Student: The target is a Streptomyces DNA primase/polymerase bifunctional N-terminal domain-containing protein: MTPATDTEGALRAVRRGLAVFPLPVGGRVPAPGWQQLAIRDEAALPELLADGCNVGIGCRASNVVALDLDTHHAEGPAINGIETFRTQLDIRGLDDWPATFTVMTPSTGLHLYFRVPADCAIGSISGGRSPLGPGIDVRGPGRHSGGYLVGPGSIVAGLPYTVVHDAPVAPLPGWIADRLAPREAGR

The starting minibinder is: SEEALKKIKEAAKKVSSKLADYDAKKGKEEAKKSLIEALKLLLELANEEGFSDDVKEAIRAVIEALKSGEPITDEEIQRLMDAVNFILDA

Structure prediction before any mutation:
């Protein structure tokens, strides 16, 4: 494989209603002001991504909550967010994996995208602190700024973010929304 | 105060910019030093303004990773960006 930033992934995301913005070439961290750069315009994508930049997905601009299911193999205890999520489904008697827009990460983890109402204020929770369990991070629209994800078509450390299920963005399951309900903003 | 909040938001923007530069430059030493200085200021201001331990620990963890010479993990980057965005949203 000869990985390069691929506009097809960004196009698929935009066609599913996601708002995209540029990330630095090979990068995963946006410069300040990135929230104002997010667009849903298919026609603008070639110019937006012409420099081979990576693709960001803005959660607020897209009205999504995304789950980041990490499958990193580390020297410490094995963390597998995909297995954690399966367990969460199993204990609730839910047999079906959500049929929703899904991107595979370079570490073979998954980003699951879910649609939320425009007034949703679910924030982002990283670092293994999410109420969904180990290996599951949350990216959300927050109150105003919201979080982001590295989107499909991006290349980090020579490895791609790849659409592995090109489906409409499904509504956020109620049991997830209940567990992620926002707290009042604090300092 | 409104002035103190504006000051910490500017520091958070500076951290975001320096982090993006450091990540793109694959840890070049000058970018690393600049990022550490920005992070230390942000942490100081977060302490002064009474931000949560979660916000402060996210900042502190990246400072420690940079000082150790270890690459910043994706998890540390995302946790820091959560904190920065939270501050900017405050």
């Amino acid at each position: 494989m000869t990985p390069a930033t691929d506009t097809e992934g960004a196009l698929r995301a935009v066609r599913r209603g996601l708002a995209v913005f540029p990330l630095p070439v090979g990068g995963r961290v946006p410069a300040p002001g990135w929230q104002q750069l997010a667009i849903r315009d298919e026609a603008a994508l070639p110019e937006l991504l012409a420099d081979g930049c990576n693709v960001g997905i803005g959660c607020r601009a897209s009205n999504v909550v995304a789950l980041d299911l990490d499958t990193h193999h580390a020297e410490g205890p094995a963390i597998n967010g995909i297995e954690t999520f399966r367990t969460q489904l199993d204990i609730r008697g839910l047999d079906d994996w959500p049929a929703t827009f899904t991107v595979m990460t370079p570490s073979t983890g998954l980003h699951l995208y879910f649609r939320v109402p425009a007034d949703c204020a679910i924030g982002s929770i990283s670092g293994g602190r999410s109420p969904l369990g180990p290996g599951i991070d949350v990216r959300g629209p927050g109150r105003h700024s919201g979080g982001y994800l590295v989107g499909p078509g991006s290349i980090v450390a020579g490895l791609p973010y790849t659409v592995v299920h090109d489906a409409p963005v499904a509504p956020l399951p109620g049991w997830i929304a209940d567990r992620l309900a926002p707290r009042e903003a604090g300092r | 105060s409104e002035e103190a909040l504006k000051k910490i938001k500017e520091a958070a923007k500076k951290v975001s910019s320096k982090l993006a530069d450091y990540d793109a430059k694959k840890g070049k030493e000058e970018a690393k030093k600049s990022l550490i200085e920005a992070l230390k200021l942000l942490l100081e201001l977060a302490n002064e303004e009474g931000f949560s331990d979660d916000v402060k620990e996210a900042i502190r963890a990246v400072i420690e990773a940079l000082k150790s010479g270890e690459p910043i993990t994706d998890e540390e980057i995302q946790r820091l960006m959560d904190a920065v965005n939270f501050i900017l949203d405050a």

Tutor: All structures and binding outcomes here come from prediction rather than measurement.

Student: Binder Lys13 grazes target Pro32, and Met81 rests against target Pro30 and Tyr148. Does K13F+M81K enhance predicted affinity over the starting baseline?

Tutor: No, it is greatly diminished, and no reliable pose emerges. Putting a charge into methionine's hydrophobic contact is a plausible cause, though K13F could contribute.

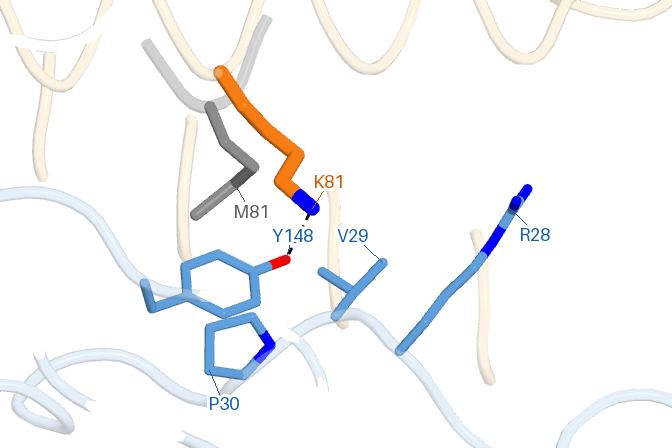
M81K near target Pro30 and Tyr148, with the old side chain gray, the new one orange and target residues blue. Dashes in these pictures mark polar contacts in a single prediction; some don't hold up in repeat predictions, and the text doesn't count them.

Student: Binder Glu75 hydrogen-bonds to the target's Gly127 and Gly128 backbone, near its Asp70 and Asp137. Gln78 hydrogen-bonds to target Arg139 and Tyr148. Would E75R+Q78L mature affinity?

Tutor: Yes, predicted affinity rises greatly, and this becomes the baseline. Arg75 forms salt bridges with both aspartates, while Leu78 lies against Arg139 and Tyr148. Turning repulsion into attraction probably helps, but the two mutations' contributions can't be separated.

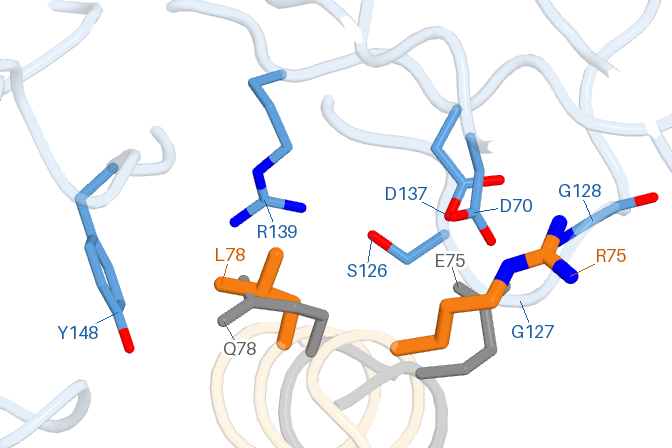
E75R+Q78L with target Asp70, Asp137, Arg139 and Tyr148.

Student: Does R75K+L78M, replacing that bridging arginine and packed leucine, compromise binding?

Tutor: Yes, it compromises predicted binding. Met78 keeps leucine's partners, while Lys75 touches target Gly127 and bridges only Asp137. Lysine's single amino group may span the acidic pair less well than arginine's broad tip.

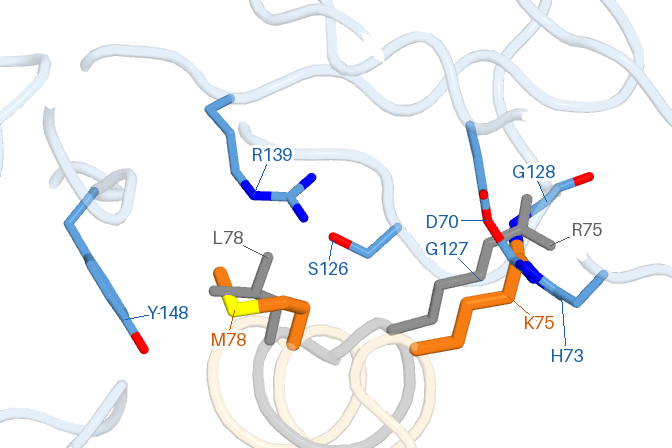
R75K+L78M with target Asp70, Gly127, Arg139 and Tyr148.

Student: Binder Ser16 touches target Pro32, and Leu78 meets target Arg139 and Tyr148. Does S16Y+L78P make a better binder?

Tutor: No, a far worse one is predicted. Tyr16 adds contact with target Val29 and a hydrogen bond to Pro30's backbone, but Pro78 hardly reaches its partners. Proline may also distort the binder's fourth helix.

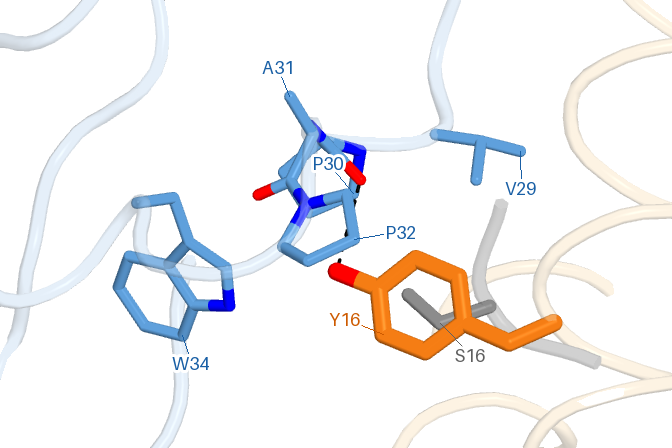
S16Y beside target Val29, Pro30 and Pro32.

Student: Binder Leu19 sits against target Val29, and Arg79 is near the like-charged target Arg129. Does L19H+R79K leave binding unchanged?

Tutor: No, predicted binding falls sharply. His19 still touches Val29 and Lys79 meets target Ser126 and Gly127, but binder Asp23 loses its salt bridge to target Arg28. Polar histidine may suit the valine poorly.

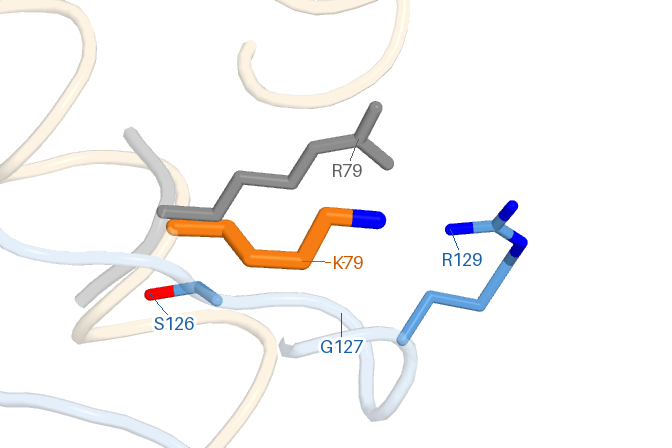
R79K near target Ser126, Gly127 and Arg129.

Student: Binder Ser52, in a loop, brushes target Arg187, while Arg60, in the third helix, has no lasting target contact. Does the S52T+R60E mutant show enhanced affinity?

Tutor: No, predicted affinity is comparable, so the baseline stays. Neither new residue engages the target, which probably explains the tolerance.

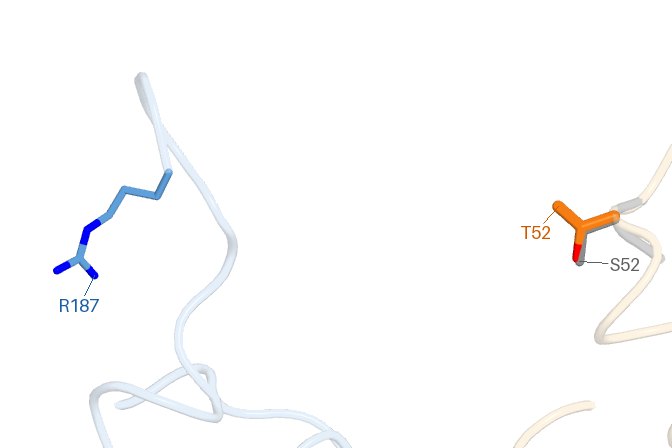
S52T with target Arg187.

Student: Binder Phe51 leans on target Arg187, and Arg75 bridges the target's aspartates. Is F51V+R75F affinity-maturing?

Tutor: No, it erodes predicted affinity. Val51 makes no stable contact. Phe75 touches target Asp70, His73, Gly127 and Asp137 but cannot form salt bridges, suggesting that filling this site is no substitute for charge.

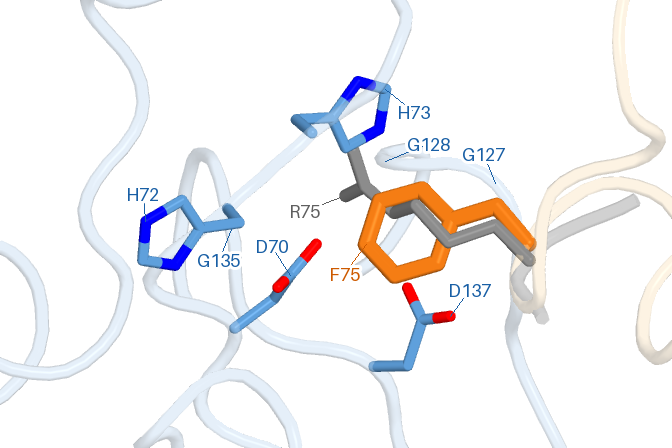
R75F among target Asp70, His73, Gly127 and Asp137.

Student: Binder Asp23 has a salt bridge and a backbone hydrogen bond to target Arg28, and Asn85 hydrogen-bonds to target Gln35. Does D23Q+N85D compromise binding?

Tutor: Yes, modelled binding weakens. Gln23 hydrogen-bonds to the target backbone at Arg28 and Val29, and Asp85 at His144 and Ser145. These bonds may not repay the lost salt bridge.

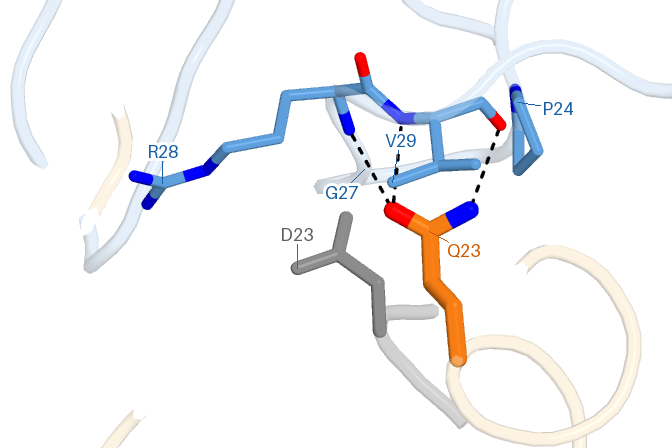
D23Q beside target Gly27, Arg28 and Val29.

Student: Binder Lys32, in the second helix, has no regular target partner, while Leu78 has target Arg139 and Tyr148. Does K32E+L78M improve the binder?

Tutor: No, it is predicted to be worse. Glu32 stays out of contact and Met78 keeps both partners, but binder Arg75 loses its bridge to target Asp137. Methionine may unsettle its neighbours, though it hasn't been tried alone.

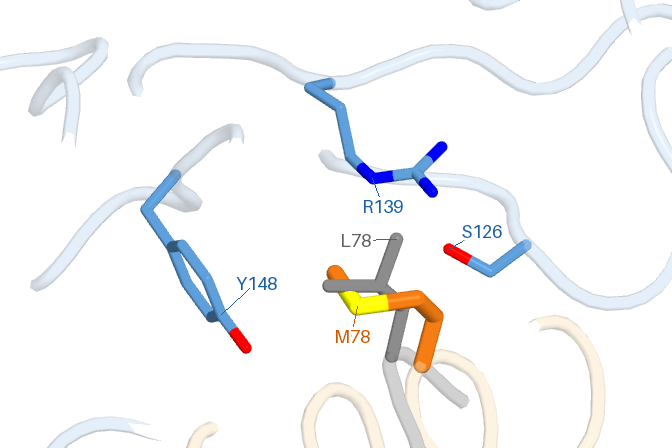
L78M with target Arg139 and Tyr148.

Student: Binder Ser16 touches target Pro32, and Asn85 bonds to target Gln35. Does S16N+N85S leave binding unchanged?

Tutor: No, predicted binding goes up, making this the baseline. Asn16 keeps Pro32 and hydrogen-bonds to target Pro30's backbone, while Ser85 only skims target Ser145. Making that bond with a compact side chain may help, but either mutation could be responsible.

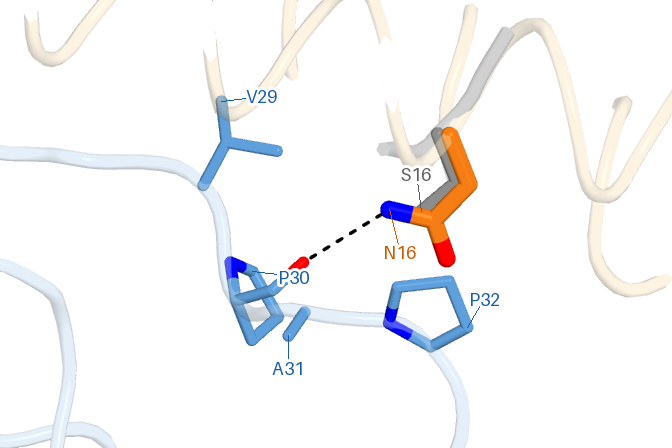
S16N beside target Pro30 and Pro32.

Student: Binder Ala24 just reaches target Pro24, and loop residue Ile72 hydrogen-bonds through its backbone to target Arg28. Does A24W+I72Y enhance affinity?

Tutor: No, computed affinity is much diminished. Trp24 presses against Pro24, but Tyr72 loses the hydrogen bond. The bulkier rings may disturb the fit around Arg28.

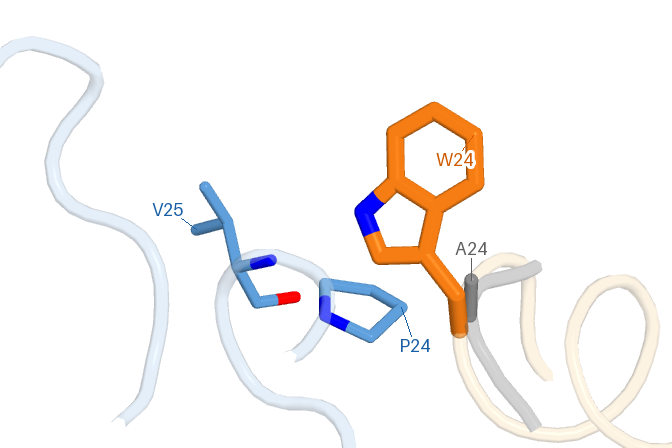
A24W near target Pro24 and Val25.

Student: Binder Leu19 contacts target Val29, and Ser85 skims target Ser145. Would L19P+S85E mature affinity?

Tutor: No, predicted affinity erodes severely, leaving no trustworthy pose to read contacts from. Proline plausibly disrupts the binder's first helix, though Glu85 may share the blame.

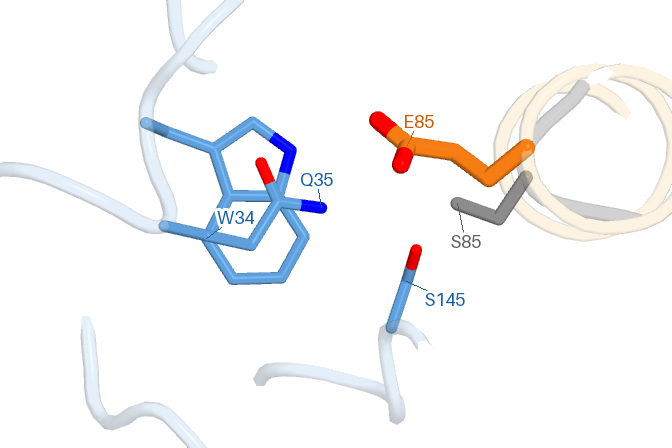
S85E laid onto the baseline's pose, with target Trp34, Gln35 and Ser145.

Student: Binder Ala20 touches target Val29, and Phe51 now lacks a steady partner. Does A20M+F51Q compromise binding?

Tutor: No, it is predicted to match the baseline, which stays. Met20 spreads across target Pro24, Val29, Pro30 and Ala31, while Gln51 remains unengaged. The contacts don't explain why the extra packing brings no gain.

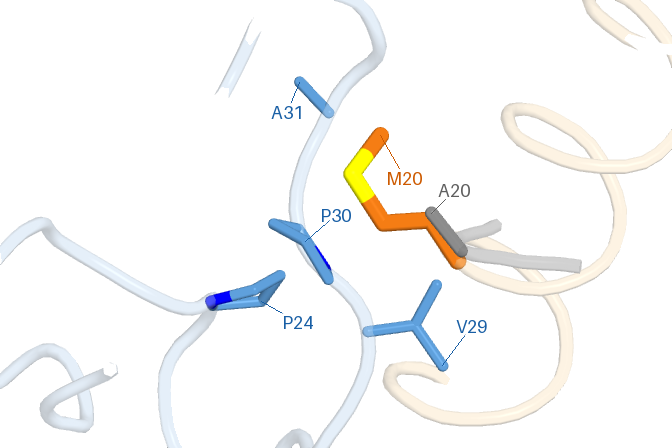
A20M with target Pro24, Val29, Pro30 and Ala31.

Student: With binder Leu19 on target Val29 and Arg79 near target Arg129, does L19H+R79A make a better binder?

Tutor: No, a much worse one in the prediction. Ala79 removes the like charge and grazes target Ser126. His19 keeps Val29, but binder Ala20 again loses it, and Asp23 again loses its salt bridge. The repetition implicates histidine without isolating it.

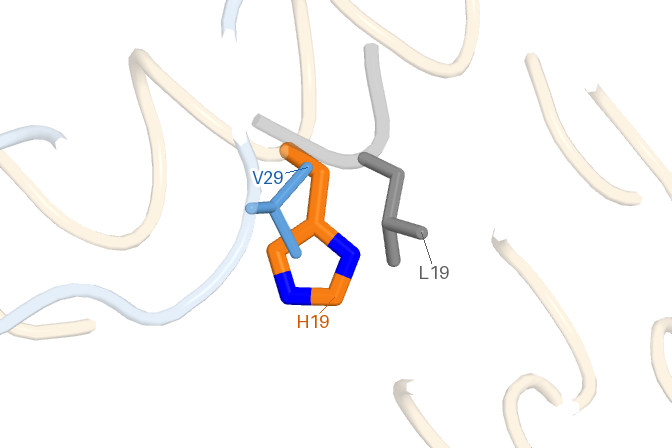
L19H beside target Val29.

Student: Binder Asn16 bonds to target Pro30 and touches Pro32, while Ala46, in the second helix, makes no lasting contact. Is binding unchanged by N16M+A46L?

Tutor: No, predicted binding drops steeply. Met16 keeps Pro32 but loses the hydrogen bond, a likely cost. Leu46 stays off the target, though its bulk could strain the binder's fold.

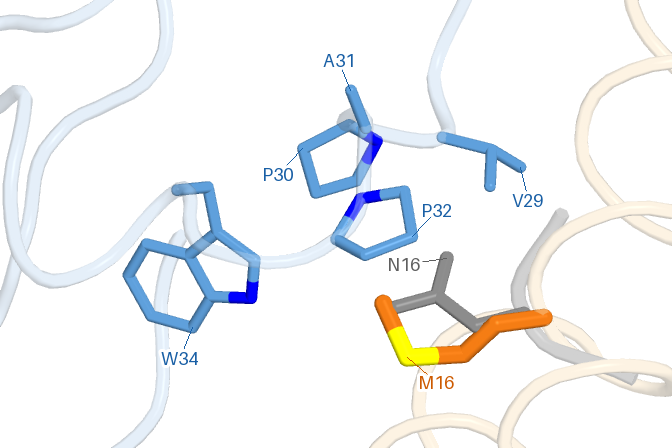
N16M near target Pro30 and Pro32.

Student: Binder Leu19 rests on target Val29, and Asp54, in the third helix, forms a salt bridge with target Arg129. Does L19V+D54W show enhanced affinity?

Tutor: No, expected affinity is diminished. The shorter Val19 scarcely reaches Val29, and Trp54 finds no stable partner. Either loss could account for it.

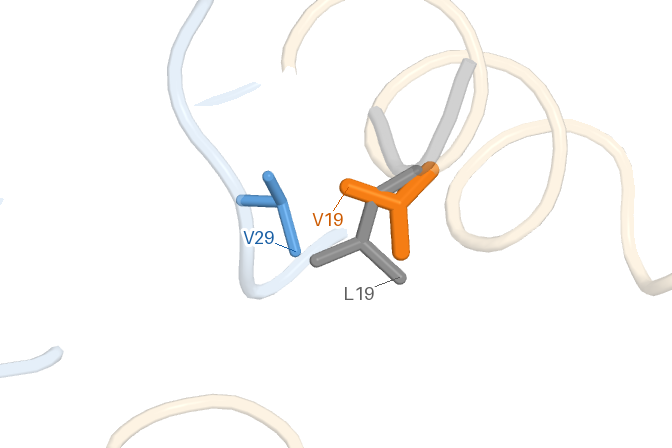
L19V beside target Val29.

Student: Binder Ile77 lies against target Arg28 and Val29, and Asp82 pairs with target Arg139. Is I77V+D82A affinity-maturing?

Tutor: No, it badly erodes predicted affinity, and no dependable pose remains. Trimming a hydrophobic contact while removing a salt bridge probably loosens the fourth helix's hold.

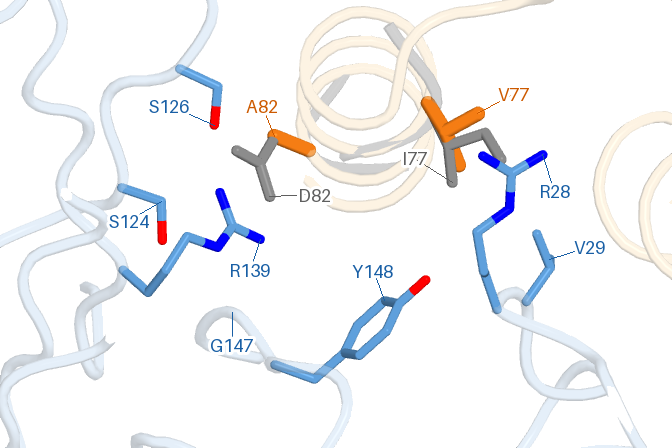
I77V+D82A laid onto the baseline's pose, with target Arg28, Val29 and Arg139.

Student: Which design is best overall?

Tutor: The one carrying S16N+E75R+Q78L+N85S, predicted to bind far better than the start, with a confidently modelled interface: SEEALKKIKEAAKKVNSKLADYDAKKGKEEAKKSLIEALKLLLELANEEGFSDDVKEAIRAVIEALKSGEPITDREILRLMDAVSFILDA

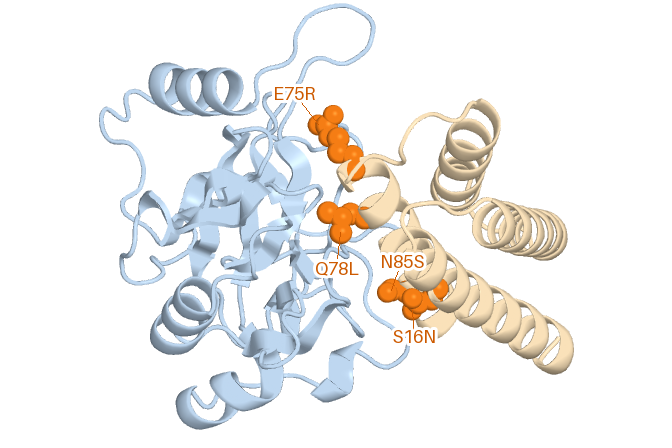
The final complex, with the target pale blue, the binder pale orange and side chains differing from the start as orange spheres.

Student: What does this target want from a binder?

Tutor: The mutations come in pairs, so individual preferences are inferences. The binder's first and fourth helices carry most of the interface. There, the predictions favor complementary charges: arginine at 75 for target Asp70 and Asp137, aspartate at 23 for target Arg28, and aspartate at 82 for target Arg139.

They also favor hydrophobic binder residues Leu19, Ile77 and Met81 around target Val29, leucine at 78 against target Arg139 and Tyr148, and a compact hydrogen-bonding asparagine at 16 for target Pro30's backbone. They disfavor prolines in these helices, polar or charged replacements at 19 and 81, and giving up salt bridges, even in exchange for other contacts.